User: The target is YunG, an uncharacterized protein from Bacillus subtilis.

Target sequence: MEHVKYILKQSWSRHSSSKWTEECPSCGQCGVTALVIQDHFGGTIFKTRVDESWHFYNSINGVVYDFTSEQFQAPIEYQHIPSSREEAFLDTNEEQYQHLREAFSRHMNSISEET

Starting antibody Fv, numbered sequentially along each chain: VH: QVQLVQSGAEVKKPGASVKVSCKAFGYTFTNYLIHWVRQAPGQGLEWVGWINPNTGYTNYAQKFQGRVTMTRDTSISTAYMELSRLRSDDTAVYYCARSEIFEPALDIWGQGTMVTVSS VL: DIQMTQSPSSVSASVGDRVTIACRASESVDNEFNWYQQRPGKAPQLLIYAASSLQSGVPSRFSGSGSGTDFTLTINSLQPEDFATYYCQQGWLFKLTFGGGTKLEIK

Predicted structure:
Amino acid sequence: MEHVKYILKQSWSRHSSSKWTEECPSCGQCGVTALVIQDHFGGTIFKTRVDESWHFYNSINGVVYDFTSEQFQAPIEYQHIPSSREEAFLDTNEEQYQHLREAFSRHMNSISEET
Amino acid sequence: QVQLVQSGAEVKKPGASVKVSCKAFGYTFTNYLIHWVRQAPGQGLEWVGWINPNTGYTNYAQKFQGRVTMTRDTSISTAYMELSRLRSDDTAVYYCARSEIFEPALDIWGQGTMVTVSS
Amino acid sequence: DIQMTQSPSSVSASVGDRVTIACRASESVDNEFNWYQQRPGKAPQLLIYAASSLQSGVPSRFSGSGSGTDFTLTINSLQPEDFATYYCQQGWLFKLTFGGGTKLEIK
């Protein structure tokens, strides 16, 4: 859990979500993050209702992970509603997704230099 | 019984390649990472890399990048490690071992495969 | 790469003794730190994971402590089956590094 959060914090930027800030690097990142996590670790994508929007997160080997939960000021209710890559993509676009996927892979890969 | 069973010993010449197999029994193969770790005679343990059998994603130690390829066949619950351009200092016992995806502790080990590289 | 400095490289001890093995990481690895036992001619076996958690089936005379960069394996009241080589291992950020090993020999 903490390994992935560390790598994600290095990988999130305004290029993976327009809502990114230094104060909230996970803001606006839930759809794109759910997609990239599924690419690397497998599992399924879940969704839950937060206010008037869908919030996306991951289930891997039957365990639920919300890597963008830090964007919320208080704990949210997790409904574990099955979702899909198609639904998560409505929360992002191809450019943002490719940017995060490449950045995450770079930070995970053995050829990366620490920056 | 949870176990990992590896292919038999190999003797190779410098410049050749070797491919070692690791078959999983007694657990869901795609739920765990498979690591490869080697040990030269009389030496310590050296991590080579891991593969996620579910996604096929790999992560190699820098030393082996460009020479190692890890693959799997989920239909037979088997992982593979291929090491190319062998040299004498690649002589070692090669272990496969599993970990949980987010907990890199190697809780089950194969019996090891001796790879000898000599002219 | 995170470097692991394990000490001592060997130790002689008697049955019933208490032995302490140390390992230092060149950077913080939080609690992603594990200990293994390897008997001659056998594969390593996991003893301690997450710095201090005892693996199932491992006797309570084994204990691990530490966090960040400095870690210790302690064996209380050595038994004849404990004479083996011990390795530490860090796993921070999905990359693994082993210490150089400690050979525990009968005195």
């Amino acid at each position: 859990m903490e390994h992935v959060k560390y790598i994600l914090k290095q990988s999130w930027s305004r290029h993976s979500s327009s809502k990114w800030t230094e104060e909230c690097p996970s803001c606006g990142q839930c759809g794109v993050t759910a997609l990239v996590i599924q690419d690397h670790f497998g599992g399924t994508i879940f969704k839950t209702r937060v206010d008037e929007s869908w919030h996306f997160y991951n289930s891997i080997n039957g365990v639920v992970y919300d890597f963008t939960s830090e964007q919320f000021q208080a704990p949210i209710e997790y409904q574990h509603i099955p979702s899909s890559r198609e639904e998560a993509f409505l929360d992002t676009n191809e450019e943002q997704y490719q940017h995060l996927r490449e950045a995450f892979s770079r930070h995970m890969n053995s050829i990366s230099e620490e920056t | 019984q949870v176990q990992l069973v590896q292919s038999g010993a190999e003797v190779k010449k410098p410049g050749a390649s070797v491919k070692v197999s690791c078959k999983a029994f007694g657990y869901t193969f795609t739920n765990y990472l498979i690591h490869w770790v080697r040990q030269a005679p009389g030496q310590g343990l050296e991590w080579v890399g891991w593969i996620n059998p579910n996604t096929g994603y790999t992560n190699y130690a820098q030393k082996f990048q460009g020479r190692v390829t890890m693959t799997r066949d989920t239909s037979i619950s088997t992982a593979y490690m291929e090491l190319s351009r062998l040299r004498s200092d690649d002589t070692a016992v090669y272990y496969c071992a599993r970990s949980e995806i987010f907990e890199p502790a190697l809780d089950i080990w194969g019996q090891g495969t001796m790879v000898t590289v000599s002219s | 790469d995170i470097q692991m400095t394990q000490s001592p490289s060997s130790v002689s001890a008697s049955v019933g003794d208490r032995v302490t093995i140390a390992c230092r990481a060149s950077e913080s690895v939080d609690n992603e730190f594990n200990w293994y036992q390897q008997r001659p001619g056998k594969a390593p076996q996991l003893l301690i994971y997450a710095a201090s958690s005892l693996q199932s089936g491992v006797p309570s005379r084994f204990s691990g402590s530490g966090s960040g960069t400095d870690f210790t394996l302690t064996i209380n009241s050595l038994q004849p089956e404990d004479f083996a080589t011990y390795y530490c291992q860090q796993g921070w950020l999905f990359k693994l590094t082993f210490g150089g090993g400690t050979k525990l020999e009968i005195k």

None of these binders has been made or tested, so all structures and binding effects are predictions.

What does light W92->F + light L93->S do?

Reply: Predicted affinity falls sharply. In the parent sequence, both CDR-L3 residues rest against target H3 and Y6, and the light L93 backbone hydrogen-bonds to H3. The mutant has no reliable pose, perhaps because the smaller side chains cover too little of this helix.

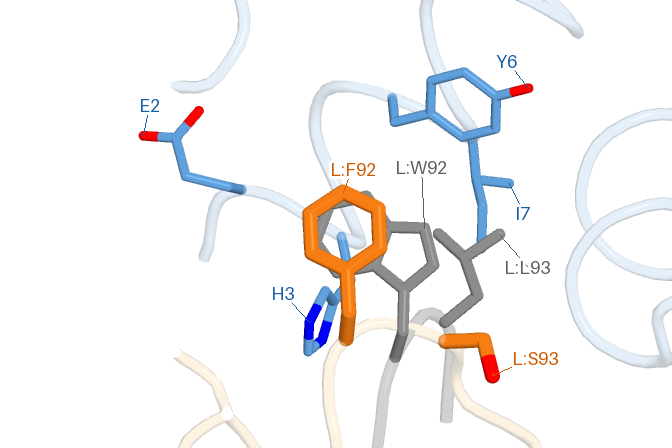
Light W92->F + light L93->S near target H3 and Y6, with old side chains gray, new ones orange and target residues blue. In every panel, a dashed line is a polar contact in that particular model; some don't hold up in repeat predictions, and the text doesn't count them.

User: What about heavy N59->D + light L93->T?

Reply: The calculation strongly disfavors it. Heavy N59 hydrogen-bonds to the backbone of target M108, and aspartate could not replace it as a donor. Threonine also shortens the side chain facing target H3 and Y6. Either could matter, but the mutant's placement is uncertain.

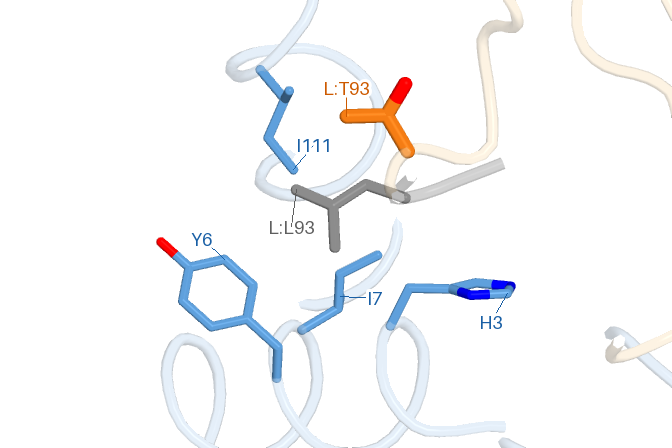
Light L93->T beside target H3, Y6 and I7.

User: And heavy F102->S alone?

Reply: It is predicted to impair binding severely. This CDR-H3 ring lies against target V4, F41, I60 and Y65. Small, polar serine probably cannot cover that hydrophobic patch, and no dependable pose emerges.

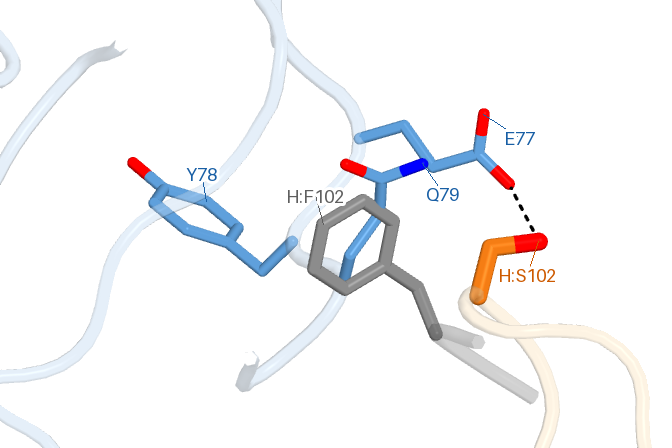
Heavy F102->S with target E77, Y78 and Q79, the old binder overlaid on the new pose.

User: How does heavy I101->W + heavy P104->L + light F94->H fare?

Reply: Predicted affinity drops steeply. In the parent sequence, heavy I101 meets target F41, heavy P104 grazes target H3, and light F94 nestles among target H3, V4, I7, F41 and M108. Added bulk in CDR-H3 or polar histidine in greasy surroundings could be responsible, but the mutant cannot be placed reliably.

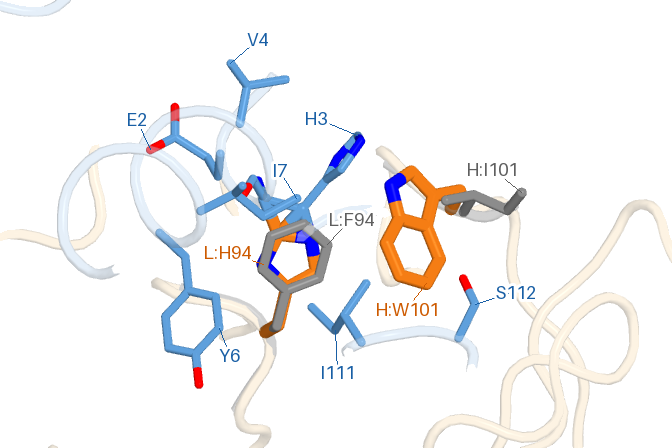
Light F94->H + heavy I101->W with target H3, V4, Y6 and I7, the old binder overlaid on the new pose.

User: What happens with heavy F102->S + light W92->R + light L93->S?

Reply: This mutant is heavily disfavored by the calculation. Polar side chains replace hydrophobic ones facing both the target F41 patch and target H3 and Y6, leaving no convincing pose. Heavy F102->S was damaging alone, so the light edits' share is unclear.

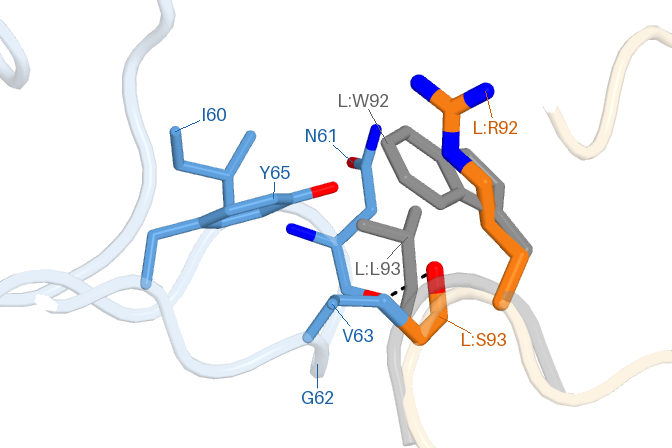
Light W92->R + light L93->S with target I60, N61 and Y65, the old binder overlaid on the new pose.

User: And heavy T55->V + heavy I101->Y + light L93->P?

Reply: Predicted affinity rises greatly, and this becomes the parent sequence. Heavy Y101 reaches beyond target F41 to I60 and N61. Light P93 loses leucine's backbone hydrogen bond to target H3, but keeps the packing and extends it to target I7. Heavy V55, in CDR-H2, gives up a hydrogen bond to the target H40 backbone and only brushes the surface, while light K95 gains contact with target N109. Proline may stiffen CDR-L3 usefully, though no edit is isolated here.

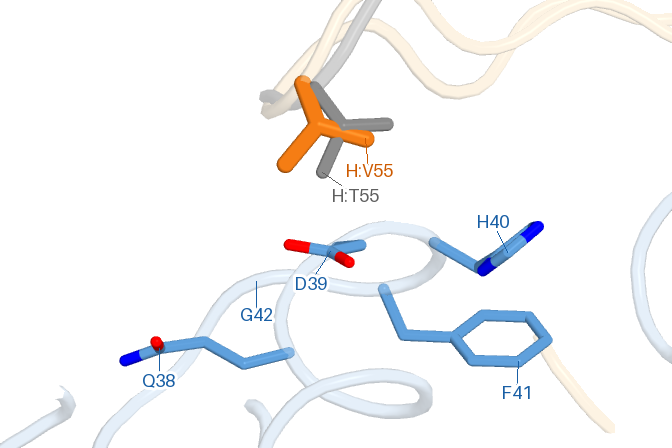
Heavy T55->V beside target Q38 through G42.

User: What about heavy E103->Q + light K95->R?

Reply: The calculation slightly favors it, so both edits join the parent sequence. Light R95 keeps lysine's contact with target N109 and adds a hydrogen bond to its backbone, a natural role for guanidinium. Heavy 103 has no persistent contact before or after, though removing its charge could also contribute.

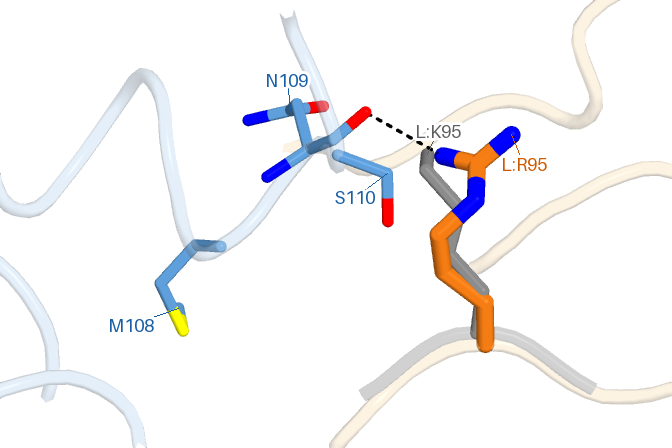
Light K95->R beside target M108, N109 and S110.

User: What does heavy N52->I + light F94->R do?

Reply: It is predicted to impair binding greatly. Isoleucine cannot reproduce the hydrogen bond from heavy N52 to the target H40 backbone, and arginine brings charge toward target V4, I7 and F41. Both are plausible causes, but the new pose is unreliable.

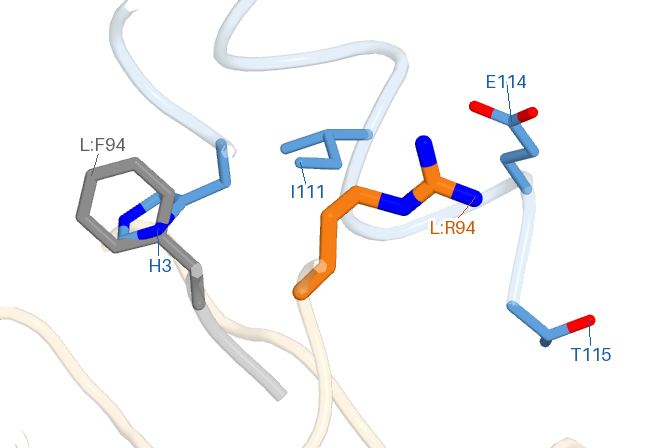
Light F94->R with target H3, I111, E114 and T115, the old binder overlaid on the new pose.

User: How about heavy N31->E + light W92->F + light P93->S?

Reply: Predicted affinity falls a long way. Heavy E31 preserves the CDR-H1 contacts with target N61, which suggests the trouble lies in CDR-L3. Light F92 keeps target Y6 and gains a backbone hydrogen bond to H3, but stops packing against E2 and H3. Light S93 merely skims target H3, and light E32 loses its hydrogen bond there. New contacts between heavy F102 and target M1 apparently do not compensate.

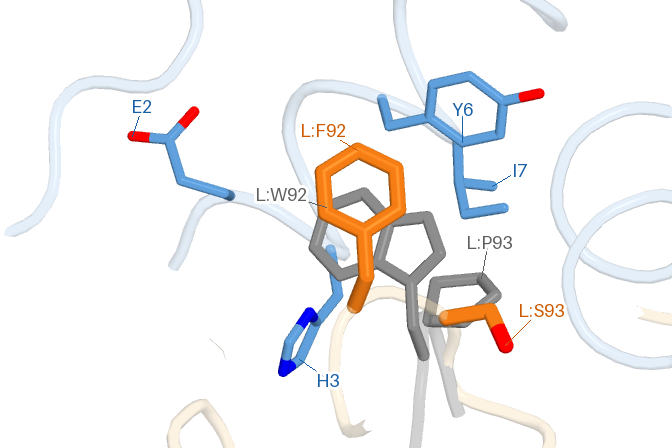
Light W92->F + light P93->S beside target E2, H3, Y6 and I7.

User: And the reversion heavy Y101->I?

Reply: Predicted affinity is essentially unchanged, and the parent sequence keeps tyrosine. Isoleucine holds target F41 but loses I60, while light R95 picks up target S110. Tyrosine's extra reach seems dispensable, so the earlier large gain probably owes more to heavy V55 or light P93.

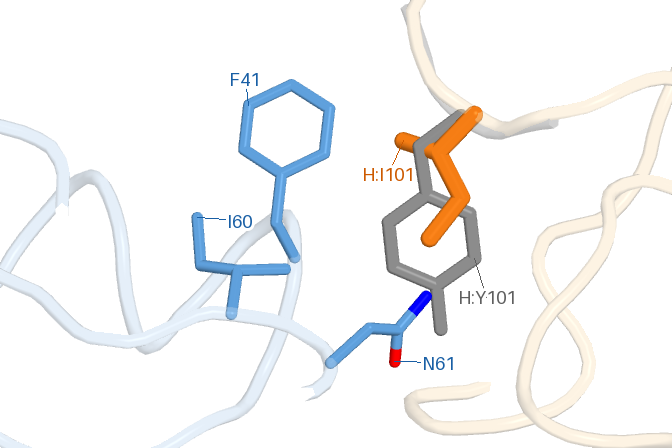
Heavy Y101->I beside target F41, I60 and N61.

User: What happens with heavy N54->D + heavy V55->T?

Reply: The calculation disfavors it. Heavy 54 only grazes target F41, G42 and G43 either way, while threonine regains its hydrogen bond to the target H40 backbone and packs against F41. These contacts do not explain the loss.

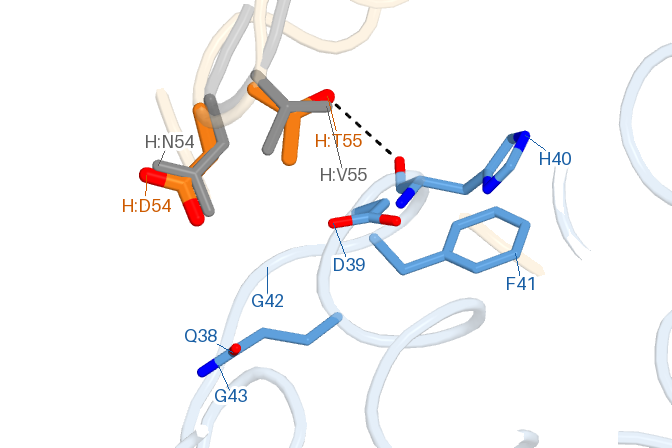
Heavy N54->D + heavy V55->T beside target Q38 through G43.

User: What about light F94->W?

Reply: Predicted affinity falls sharply. Phenylalanine fits among target H3, V4, I7, F41 and M108, whereas tryptophan yields no trustworthy pose. The larger ring may be too bulky for that space.

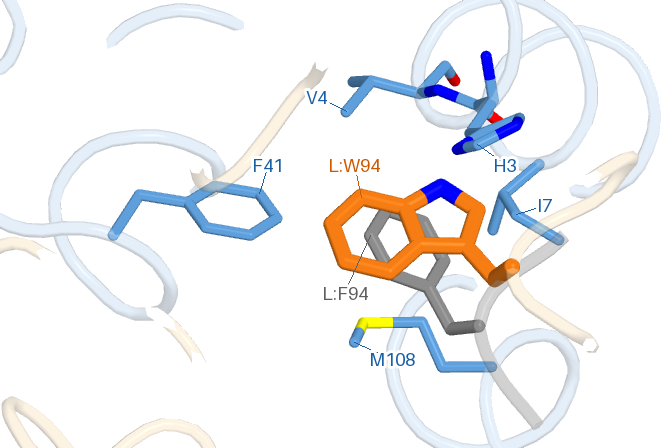
Light F94->W with target H3, V4, I7, F41 and M108.

User: And heavy V55->Y + heavy Y101->K?

Reply: This pair is predicted to impair binding severely. Tyrosine may crowd target H40, where valine sits, and lysine puts a charge by hydrophobic target F41 and I60. The mutant's pose is uncertain, and the two effects cannot be separated.

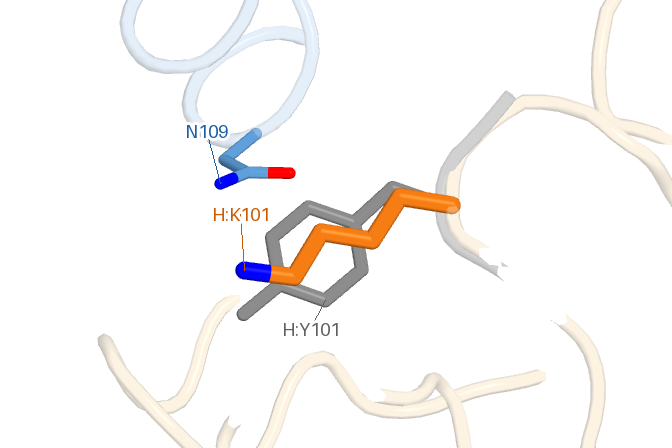
Heavy Y101->K with target N109, the old binder overlaid on the new pose.

User: How does light F94->M fare?

Reply: It is predicted to improve binding and enters the parent sequence. Methionine keeps target H3 and F41, gives up V4, I7 and M108, and hydrogen-bonds through its backbone to H3. Heavy F102 loses its backbone bond to target H3, but heavy V55, T58 and N59 gain contacts with target F41, N109 and M108, respectively. A flexible, nonpolar side chain may let CDR-H2 settle closer.

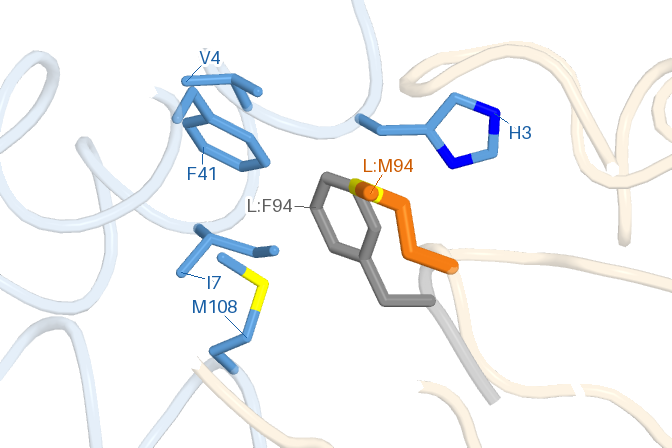
Light F94->M with target H3, V4, I7, F41 and M108.

User: What about heavy V55->T + heavy Y101->I + light M94->F?

Reply: Predicted affinity falls. Heavy T55 recovers its bond to target H40 and light F94 its broader packing, but heavy I101 loses target I60 and N61. Heavy Y57 and T58 also lose hydrogen bonds to target S105 and N109, respectively. The single-edit mutants suggest that light 94 matters more here than heavy 101.

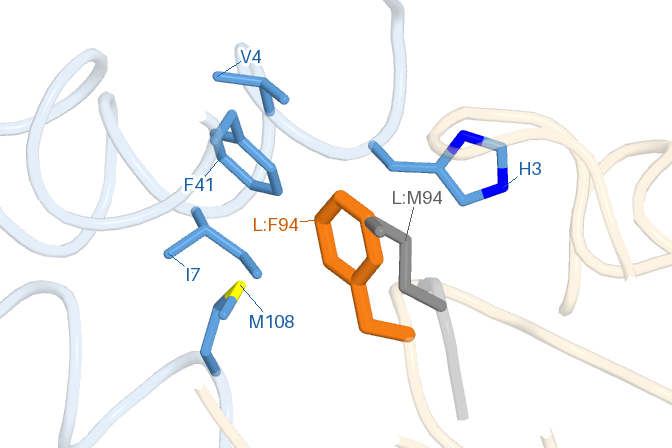
Light M94->F with target H3, V4, I7, F41 and M108.

User: Which design comes out best, and what does this target want?

Reply: The best carries heavy T55->V + heavy I101->Y + heavy E103->Q + light L93->P + light F94->M + light K95->R. Its interface is modelled with confidence, and its predicted binding is far better than the starting antibody's.

Final sequence: VH: QVQLVQSGAEVKKPGASVKVSCKAFGYTFTNYLIHWVRQAPGQGLEWVGWINPNVGYTNYAQKFQGRVTMTRDTSISTAYMELSRLRSDDTAVYYCARSEYFQPALDIWGQGTMVTVSS VL: DIQMTQSPSSVSASVGDRVTIACRASESVDNEFNWYQQRPGKAPQLLIYAASSLQSGVPSRFSGSGSGTDFTLTINSLQPEDFATYYCQQGWPMRLTFGGGTKLEIK

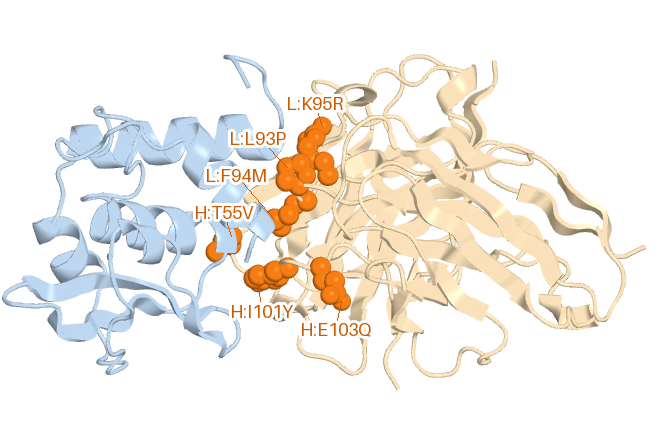
The whole final complex, with the target pale blue, the binder pale orange and side chains that differ from the start as orange spheres.

The predictions favor hydrophobic cover around target F41 and I60, with phenylalanine at heavy 102 and either tyrosine or isoleucine at heavy 101. Along the helix bearing target H3 and Y6, they favor light W92, nonpolar P93 and flexible M94, with light E32 hydrogen-bonding to H3. Around this core, the favored design has compact heavy V55 and hydrogen-bonding N52 at target H40, heavy N31 at target N61, and aromatic heavy W50 and Y57 at target M108. Heavy Y57, heavy N59 and light R95 supply hydrogen bonds along target S105 to N109.

The calculation argues most directly against serine at heavy 102 and tryptophan at light 94. It also disfavors small polar residues at light 93 and polar or charged ones at light 94, though only combined edits support that. Extra contacts or hydrogen bonds alone do not guarantee higher predicted affinity.